Binder edits in a nanobody against a sigma factor 70 region 4 protein

A helical surface that mixes leucines and valines with arginines, glutamate and glutamine poses a double problem, because a binder has to cover the nonpolar side chains without leaving the polar ones short of partners. The site studied here was of this kind. It belonged to an RNA polymerase sigma factor 70 region 4 type 2 domain-containing protein from Spirosoma, and the sequence used may represent a single domain. Every structure and every effect on binding was computed, and none was measured.

Target sequence: MYQVADTISNDNRELLATEEPLALSEYSSVVRDGLRQLSVQRRLVFTLRSEQGLSNEEVAEKLQIPVSLVKTQYYNACRFLRDYLRQHAGVKAMLVVMTTFCN

Starting nanobody: EVQLVESGGGLVRAGGSLRLSCAASLRTFSGGDYAMGWFRQDPGKEREFVAAISMLLGTTSYPDSVKGRFTISKDNARNAVYLQMNNLKPEDTAVYYCAVDELGLLNLFPWDYWGQGTQVTVSS

This is the structural model for those sequences.
Amino acid sequence: MYQVADTISNDNRELLATEEPLALSEYSSVVRDGLRQLSVQRRLVFTLRSEQGLSNEEVAEKLQIPVSLVKTQYYNACRFLRDYLRQHAGVKAMLVVMTTFCN
Amino acid sequence: EVQLVESGGGLVRAGGSLRLSCAASLRTFSGGDYAMGWFRQDPGKEREFVAAISMLLGTTSYPDSVKGRFTISKDNARNAVYLQMNNLKPEDTAVYYCAVDELGLLNLFPWDYWGQGTQVTVSS
């Protein structure tokens, strides 16, 4: 499994570009399962950053927390989701979702 | 279990307006935001997202097909949402379903709980 990811980086790039808008619905259930495991604050930060497109500063203002905490929570949410998707849905799902939500 | 009660559907002429209501009998979703919203469906077709609002943070989302014509609003005291539908077109004819998402996700489907639906018919 990880041998494919290690040796075909250009193919993975083309796959991501081709499937980005269509494949997200295919992985929705496993993404929701992963997001369910985040703490409330971390999930709020992820949602505002990734789904609503807010900047770190906008999230900090909306949630009334320091910008440094927003950055940390977002990083940790994305790291968790990457690891979760790789483990439960495979490298393709992880690449598609991470490109969509965690650039 | 969450129960959703929709109302406000009916028959209206093109260009007219309707206001849909949905009240939820919710157990409290501890610690987080949750979303309420509306979907619609023609027989034999997949459900189409129409509008969503996060109940704690108040953020909204709409597809281009209704943006500018439909407005979602909330009343947290009643655990309710409303869909104001203006400038209705015959293609807006559908069964409209209220729904709830426990995770507060406005654009990642499917959602968790669904109402029975209310018919909206827009005549030419």

Residues were numbered sequentially along each chain, without an antibody numbering scheme. In the starting model, the nanobody's CDR3 loop lay against the target around Ser28, Arg32 and Glu51, while CDR2 reached target Leu48 and Gln52. Each variant was made from the best design so far and compared with it.

The first variant, S30D+L57V, was predicted to boost binding. In CDR1, Ser30 had no lasting contact, whereas Asp30 rested against target Val40. In CDR2, Leu57 had touched target Leu48, and the shorter valine met Leu54 and Lys62 instead. Binder Leu56 and Leu106 also gained packing against target Leu44 and Glu51, respectively. The loops may have seated more snugly, although the two edits could not be credited separately. Both were carried forward.

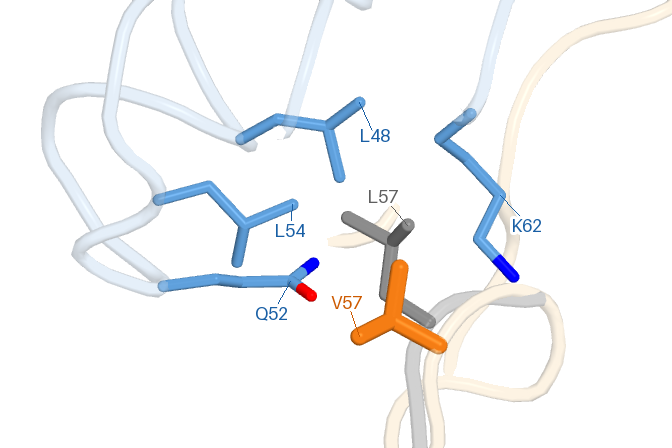
L57V with target Leu48, Gln52, Leu54 and Lys62, the old binder laid onto the new pose, showing the old side chain in gray, the new one in orange and target residues in blue. Here and below, any dashes link polar atoms that lie close in one sampled model; the text follows the consensus of the predictions, so the two can differ.

With L56E in CDR2, computed binding went down. Leucine had lain against target Leu44 and Lys62, but glutamate found no steady partner, and binder Leu106 lost its packing on target Glu51. A nearby lysine did not guarantee a salt bridge, and this patch probably suited a nonpolar side chain better. Leu56 was retained.

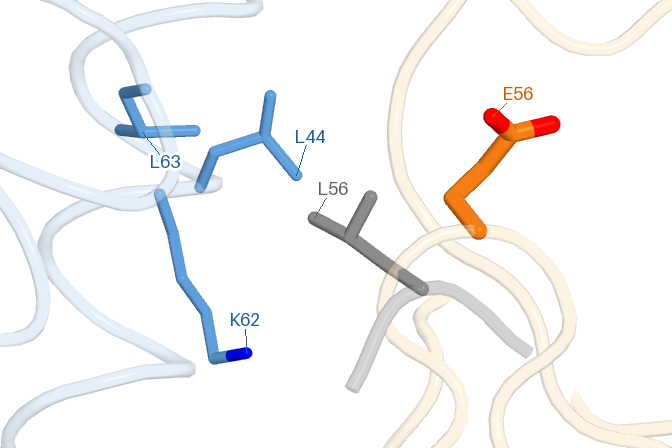
L56E beside target Leu44, Lys62 and Leu63.

L105Y+L108T, in CDR3, was predicted to diminish binding sharply. Binder Leu105 had sat among target Arg32, Leu35, Thr47 and Glu51, and binder Leu108 had covered target Leu24, Ser28, Val31 and Phe101. The variant could not be placed reliably on the target, so its contacts were unknown. Tyrosine may have been too bulky for the first site, or threonine too short and polar for the second. Neither edit was kept.

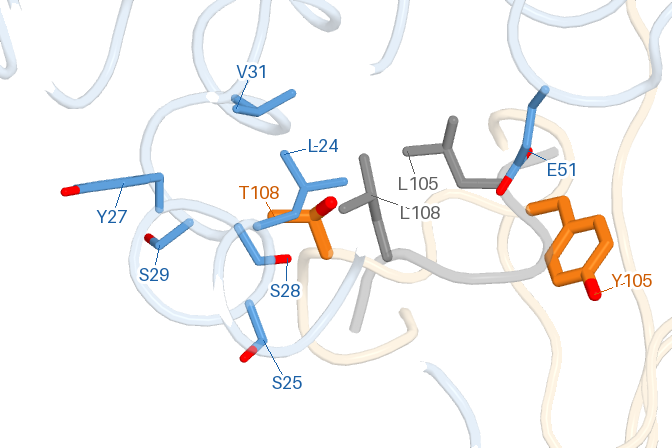
L105Y+L108T laid onto the earlier design's pose, with target residues including Leu24, Ser28, Val31 and Glu51.

Predicted affinity was higher with F109G. Binder Phe109 had engaged the target only through a backbone hydrogen bond to Ser28, and glycine preserved that bond. The ring thus had no evident job at the interface, and removing it may have let CDR3 adopt a more comfortable backbone shape. Gly109 became part of the best design so far.

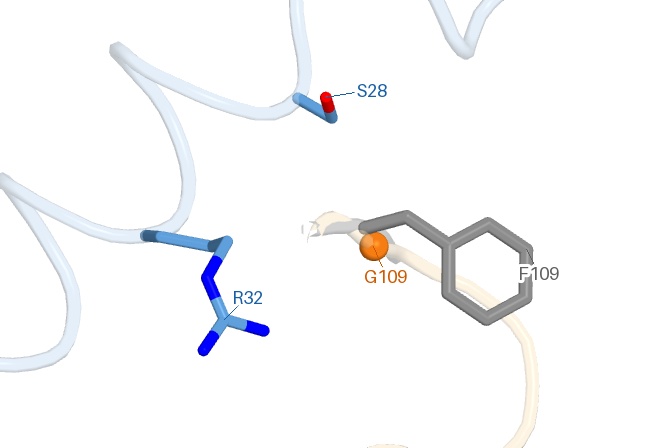
F109G near target Ser28 and Arg32.

N107P was expected to hurt binding severely. The backbone of binder Asn107 had formed a hydrogen bond with target Glu51, and the proline variant yielded no dependable model of the complex. Proline lacks an amide hydrogen and restricts backbone rotation, so it could have broken that bond or distorted the loop. Asn107 stayed.

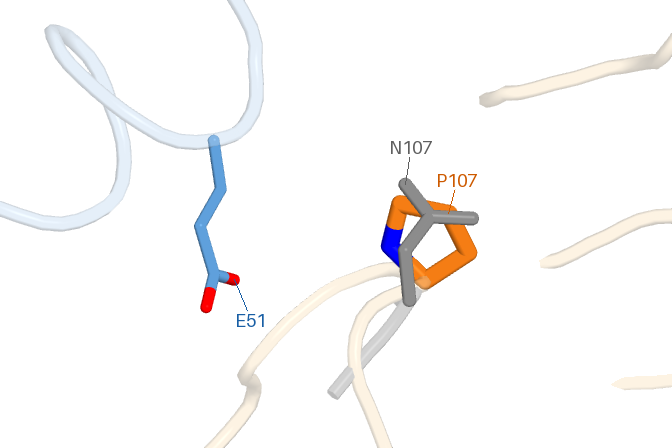
N107P with target Glu51.

For L106Y+L108W, predicted binding was greatly reduced. Binder Tyr106 formed a hydrogen bond to target Gln52 but gave up the leucine's backbone bond and packing with Glu51. Binder Trp108 left target Leu24, reached Leu35 and made its own hydrogen bond to Glu51. The nanobody shifted, losing the contact of its Asp30 with target Val40 and those of its Asp33 and Thr59 with target Gln52. The larger rings appeared to win local contacts at the expense of the other loops, and the pair was discarded.

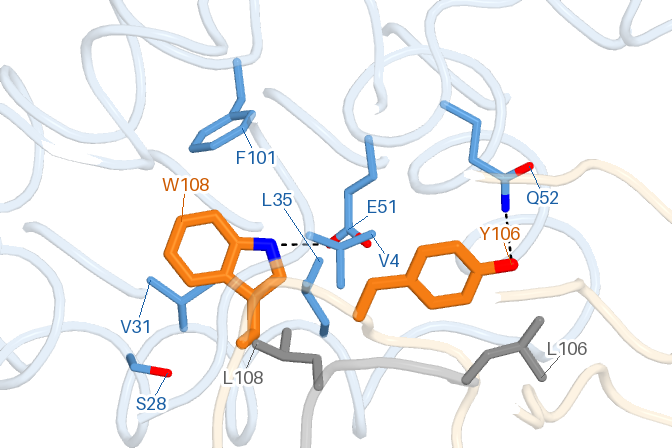
L106Y+L108W with target residues including Ser28, Val31, Leu35, Glu51, Gln52 and Phe101.

Computed binding went down steeply with G109T+P110E. Threonine lost the backbone bond that binder Gly109 had made to target Ser28. Binder Glu110 kept the proline's backbone bond to target Arg32 and added packing against Ser29 and Arg32, but formed no salt bridge. Farther away, binder Val57 came off target Leu48 and Lys62, and binder Leu105 came off target Arg32. Replacing an adjacent glycine and proline probably altered the shape of the loop. Both were left in place.

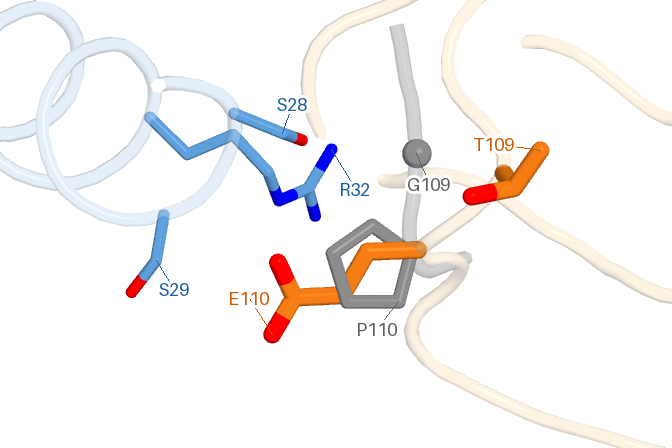
G109T+P110E beside target Ser28, Ser29 and Arg32.

D30L+G109Q gave lower predicted affinity. In the best design so far, binder Asp30 lay against target Val40 and formed a salt bridge with Arg43, whereas leucine only grazed Val40 and could not pair with the charge. Binder Gln109 still made the backbone bond to target Ser28. The lost salt bridge, the return of a side chain at position 109, or both may have been responsible. The variant was set aside.

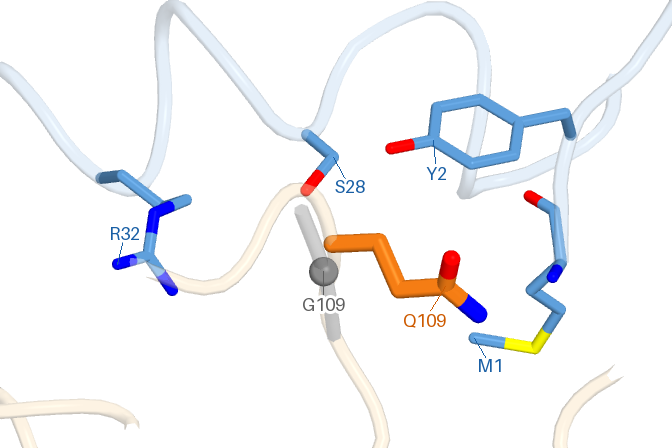
G109Q with target Met1, Tyr2, Ser28 and Arg32.

Predicted binding was improved by F29S+W111Y. Neither binder position, one in CDR1 and the other in CDR3, held a steady contact with the target before or after, so the contacts did not explain the gain. Both edits made a large aromatic residue smaller and more polar, which might have influenced the loops indirectly. They were carried forward together.

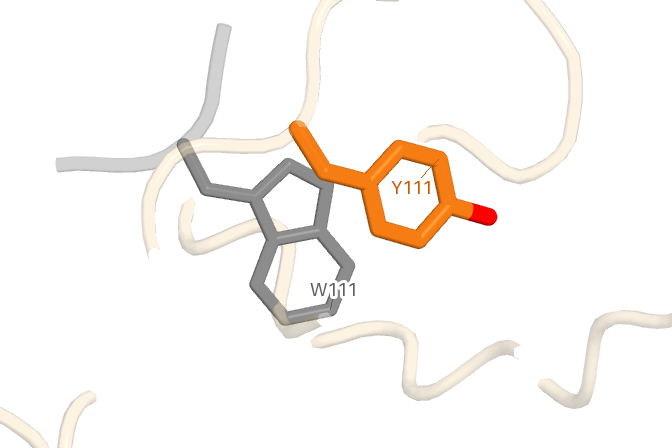
W111Y, with no target residue close enough to be drawn.

The variant D30Y+L103P had much lower predicted affinity. Binder Asp30 by now only brushed target Val40, while binder Leu103 lay against target Arg32, Arg36 and Arg43, whose long carbon chains can offer a nonpolar surface. No reliable binding arrangement emerged for the variant. Proline may have removed that packing and bent CDR3, though an effect of the tyrosine could not be excluded. Neither edit was adopted.

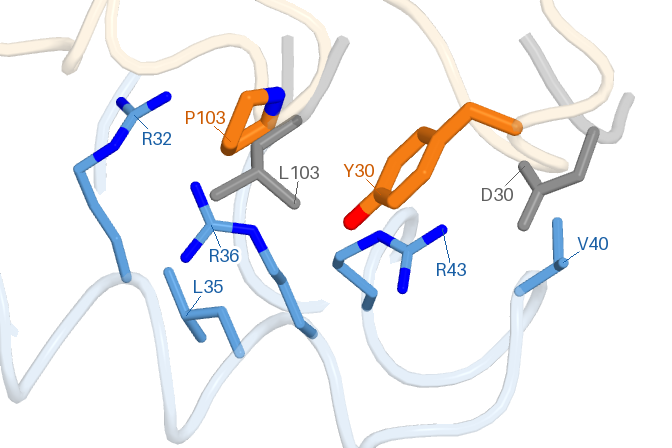
D30Y+L103P laid onto the earlier design's pose, with target Arg32, Leu35, Arg36, Val40 and Arg43.

L105F+L106A was predicted to diminish binding markedly. Binder Phe105 kept target Leu35 and Glu51 and reached Phe46, Thr47 and Phe101, but left Arg32. Binder Ala106 retained the backbone bond to target Glu51 while losing the leucine's packing against Glu51 and Gln52. Binder Asp33 also lost its bond to target Gln52, and binder Leu56 its contact with target Leu44. The ring may have unsettled the fit, or alanine may have left a gap. Both leucines were retained.

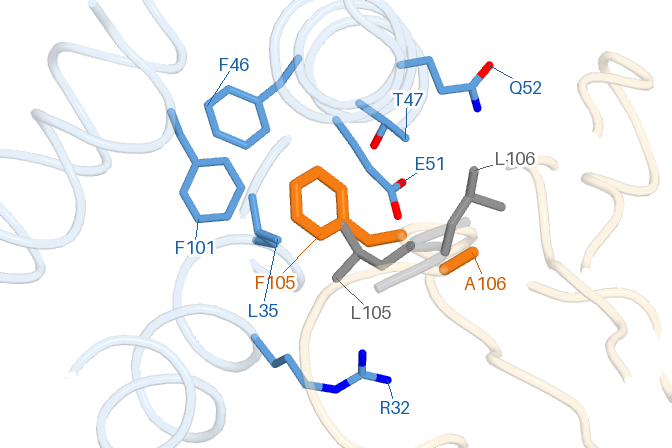
L105F+L106A among target Arg32, Leu35, Phe46, Thr47, Glu51, Gln52 and Phe101.

With V57L+N107S, computed binding went down by a wide margin. The restored binder Leu57 added target Leu63 to the valine's contacts with Leu48 and Lys62. Binder Ser107 kept the backbone bond to target Glu51, and binder Leu108 gained one. Against this, binder Asp33 lost its bond to target Gln52, and binder Leu106 its packing on target Glu51. These losses may have outweighed the gains, but could not be assigned to either edit. The pair was dropped.

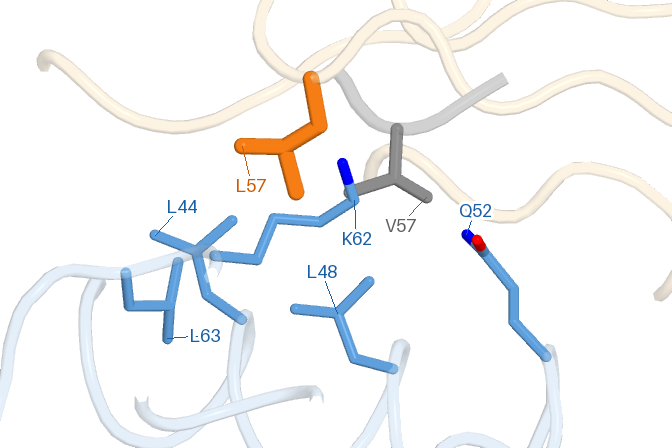
V57L with target Leu44, Leu48, Gln52, Lys62 and Leu63.

G31Q left predicted binding essentially unchanged. Gly31 in CDR1 had made only glancing contact with target Val40, and glutamine settled more fully against it. Extra contact at this spot seemed to be worth little, and the glycine stayed.

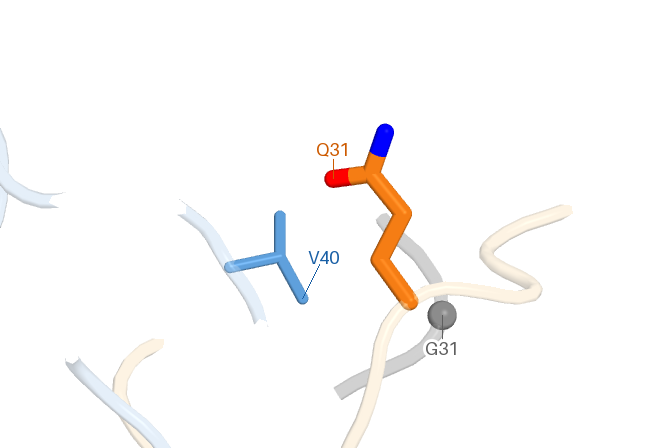
G31Q beside target Val40.

D101E+L105K was expected to hurt binding badly. Binder Asp101 had formed a salt bridge with target Arg32, and binder Leu105 had packed against that arginine, Leu35 and Glu51. The variant's position on the target was too uncertain to interpret. Glutamate kept the charge but may have been too long for the bridge, while lysine would have put a positive charge beside the arginine in a partly nonpolar site. Neither was carried forward.

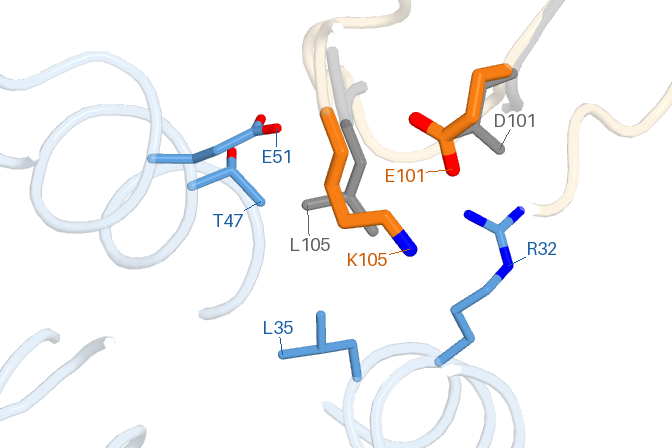
D101E+L105K laid onto the earlier design's pose, with target Arg32, Leu35, Thr47 and Glu51.

Predicted binding was reduced by T59E in CDR2. Threonine had both touched and hydrogen-bonded to target Gln52. Glutamate lost that bond but reached target Leu54 and formed a salt bridge with Lys62. Around target Glu51, binder Asn107 gained packing and Leu108 a backbone bond, while Leu106 lost packing. Binder Asp33 and Leu56 also parted from target Gln52 and Leu44, respectively. The new charge pair apparently did not repay these losses, and Thr59 was kept.

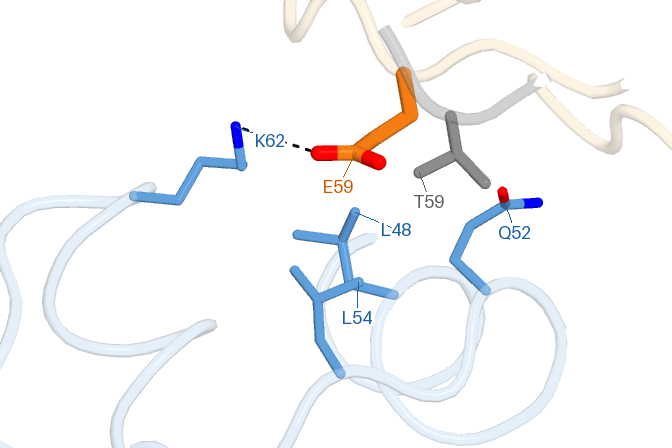
T59E with target Leu48, Gln52, Leu54 and Lys62.

G109T on its own made predicted affinity far lower. The backbone bond to target Ser28 survived, so the contacts offered no explanation. A side chain branched close to the backbone may have strained a conformation open to glycine, in keeping with the earlier advantage of glycine over phenylalanine. Threonine could therefore have accounted for much of the loss with G109T+P110E. Gly109 remained.

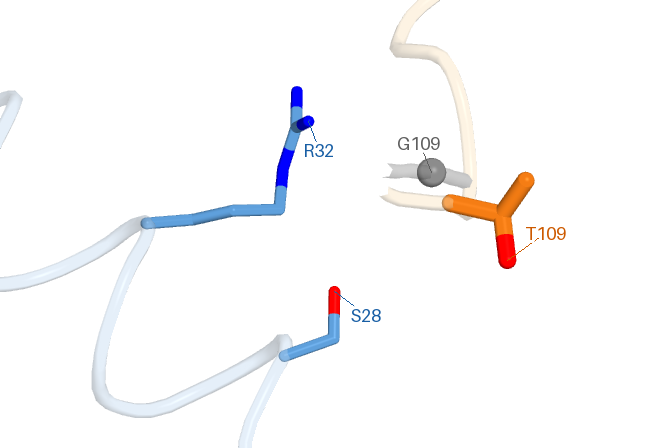
G109T near target Ser28 and Arg32.

The best design overall was F29S+S30D+L57V+F109G+W111Y. Its predicted binding was greatly improved over the starting nanobody, and its interface was modelled with confidence.

Final sequence: EVQLVESGGGLVRAGGSLRLSCAASLRTSDGGDYAMGWFRQDPGKEREFVAAISMLVGTTSYPDSVKGRFTISKDNARNAVYLQMNNLKPEDTAVYYCAVDELGLLNLGPYDYWGQGTQVTVSS

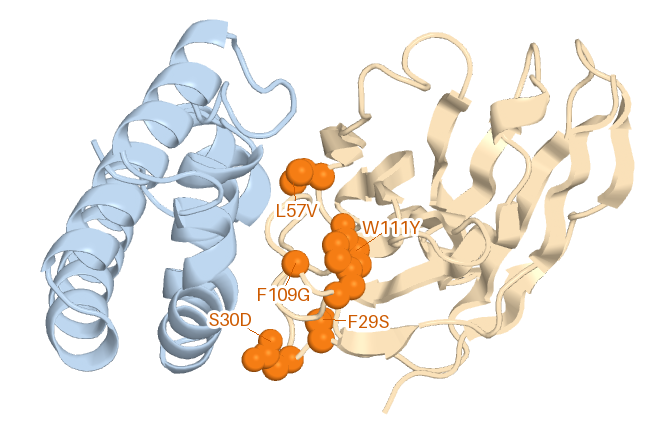
The whole final complex, with the target in pale blue, the binder in pale orange and the side chains that differ from the start as orange spheres.

Taken together, the predictions favored a binder whose CDR3 carried most of the interface. Its Asp101 and Asp112 paired with target Arg32, and Asp112 with Arg36 as well. Binder leucines supplied the packing: Leu103 on the target's arginines, Leu105 by Leu35, Leu106 on Glu51 and Gln52, and Leu108 by Val31 and Phe101. The backbone of binder residues 106 to 110 bonded to target Glu51, Arg32 and Ser28, and glycine was the preferred residue among those tried at 109. In CDR2, the predictions favored nonpolar Leu56 against target Leu44 and a small hydrogen-bonding side chain at 59, which joined binder Asp33 and Ser54 around target Gln52. Binder Val57 covered target Leu48 and Lys62, although it, like Ser29, Asp30 and Tyr111, was never tested alone.

The predictions disfavored glutamate at binder positions 56 and 59, proline at 107 and threonine at 109. They also strongly disfavored every paired edit that replaced a contacting CDR3 leucine. Added contacts gave no predicted benefit when they came with the loss of the bond between binder Asp33 and target Gln52.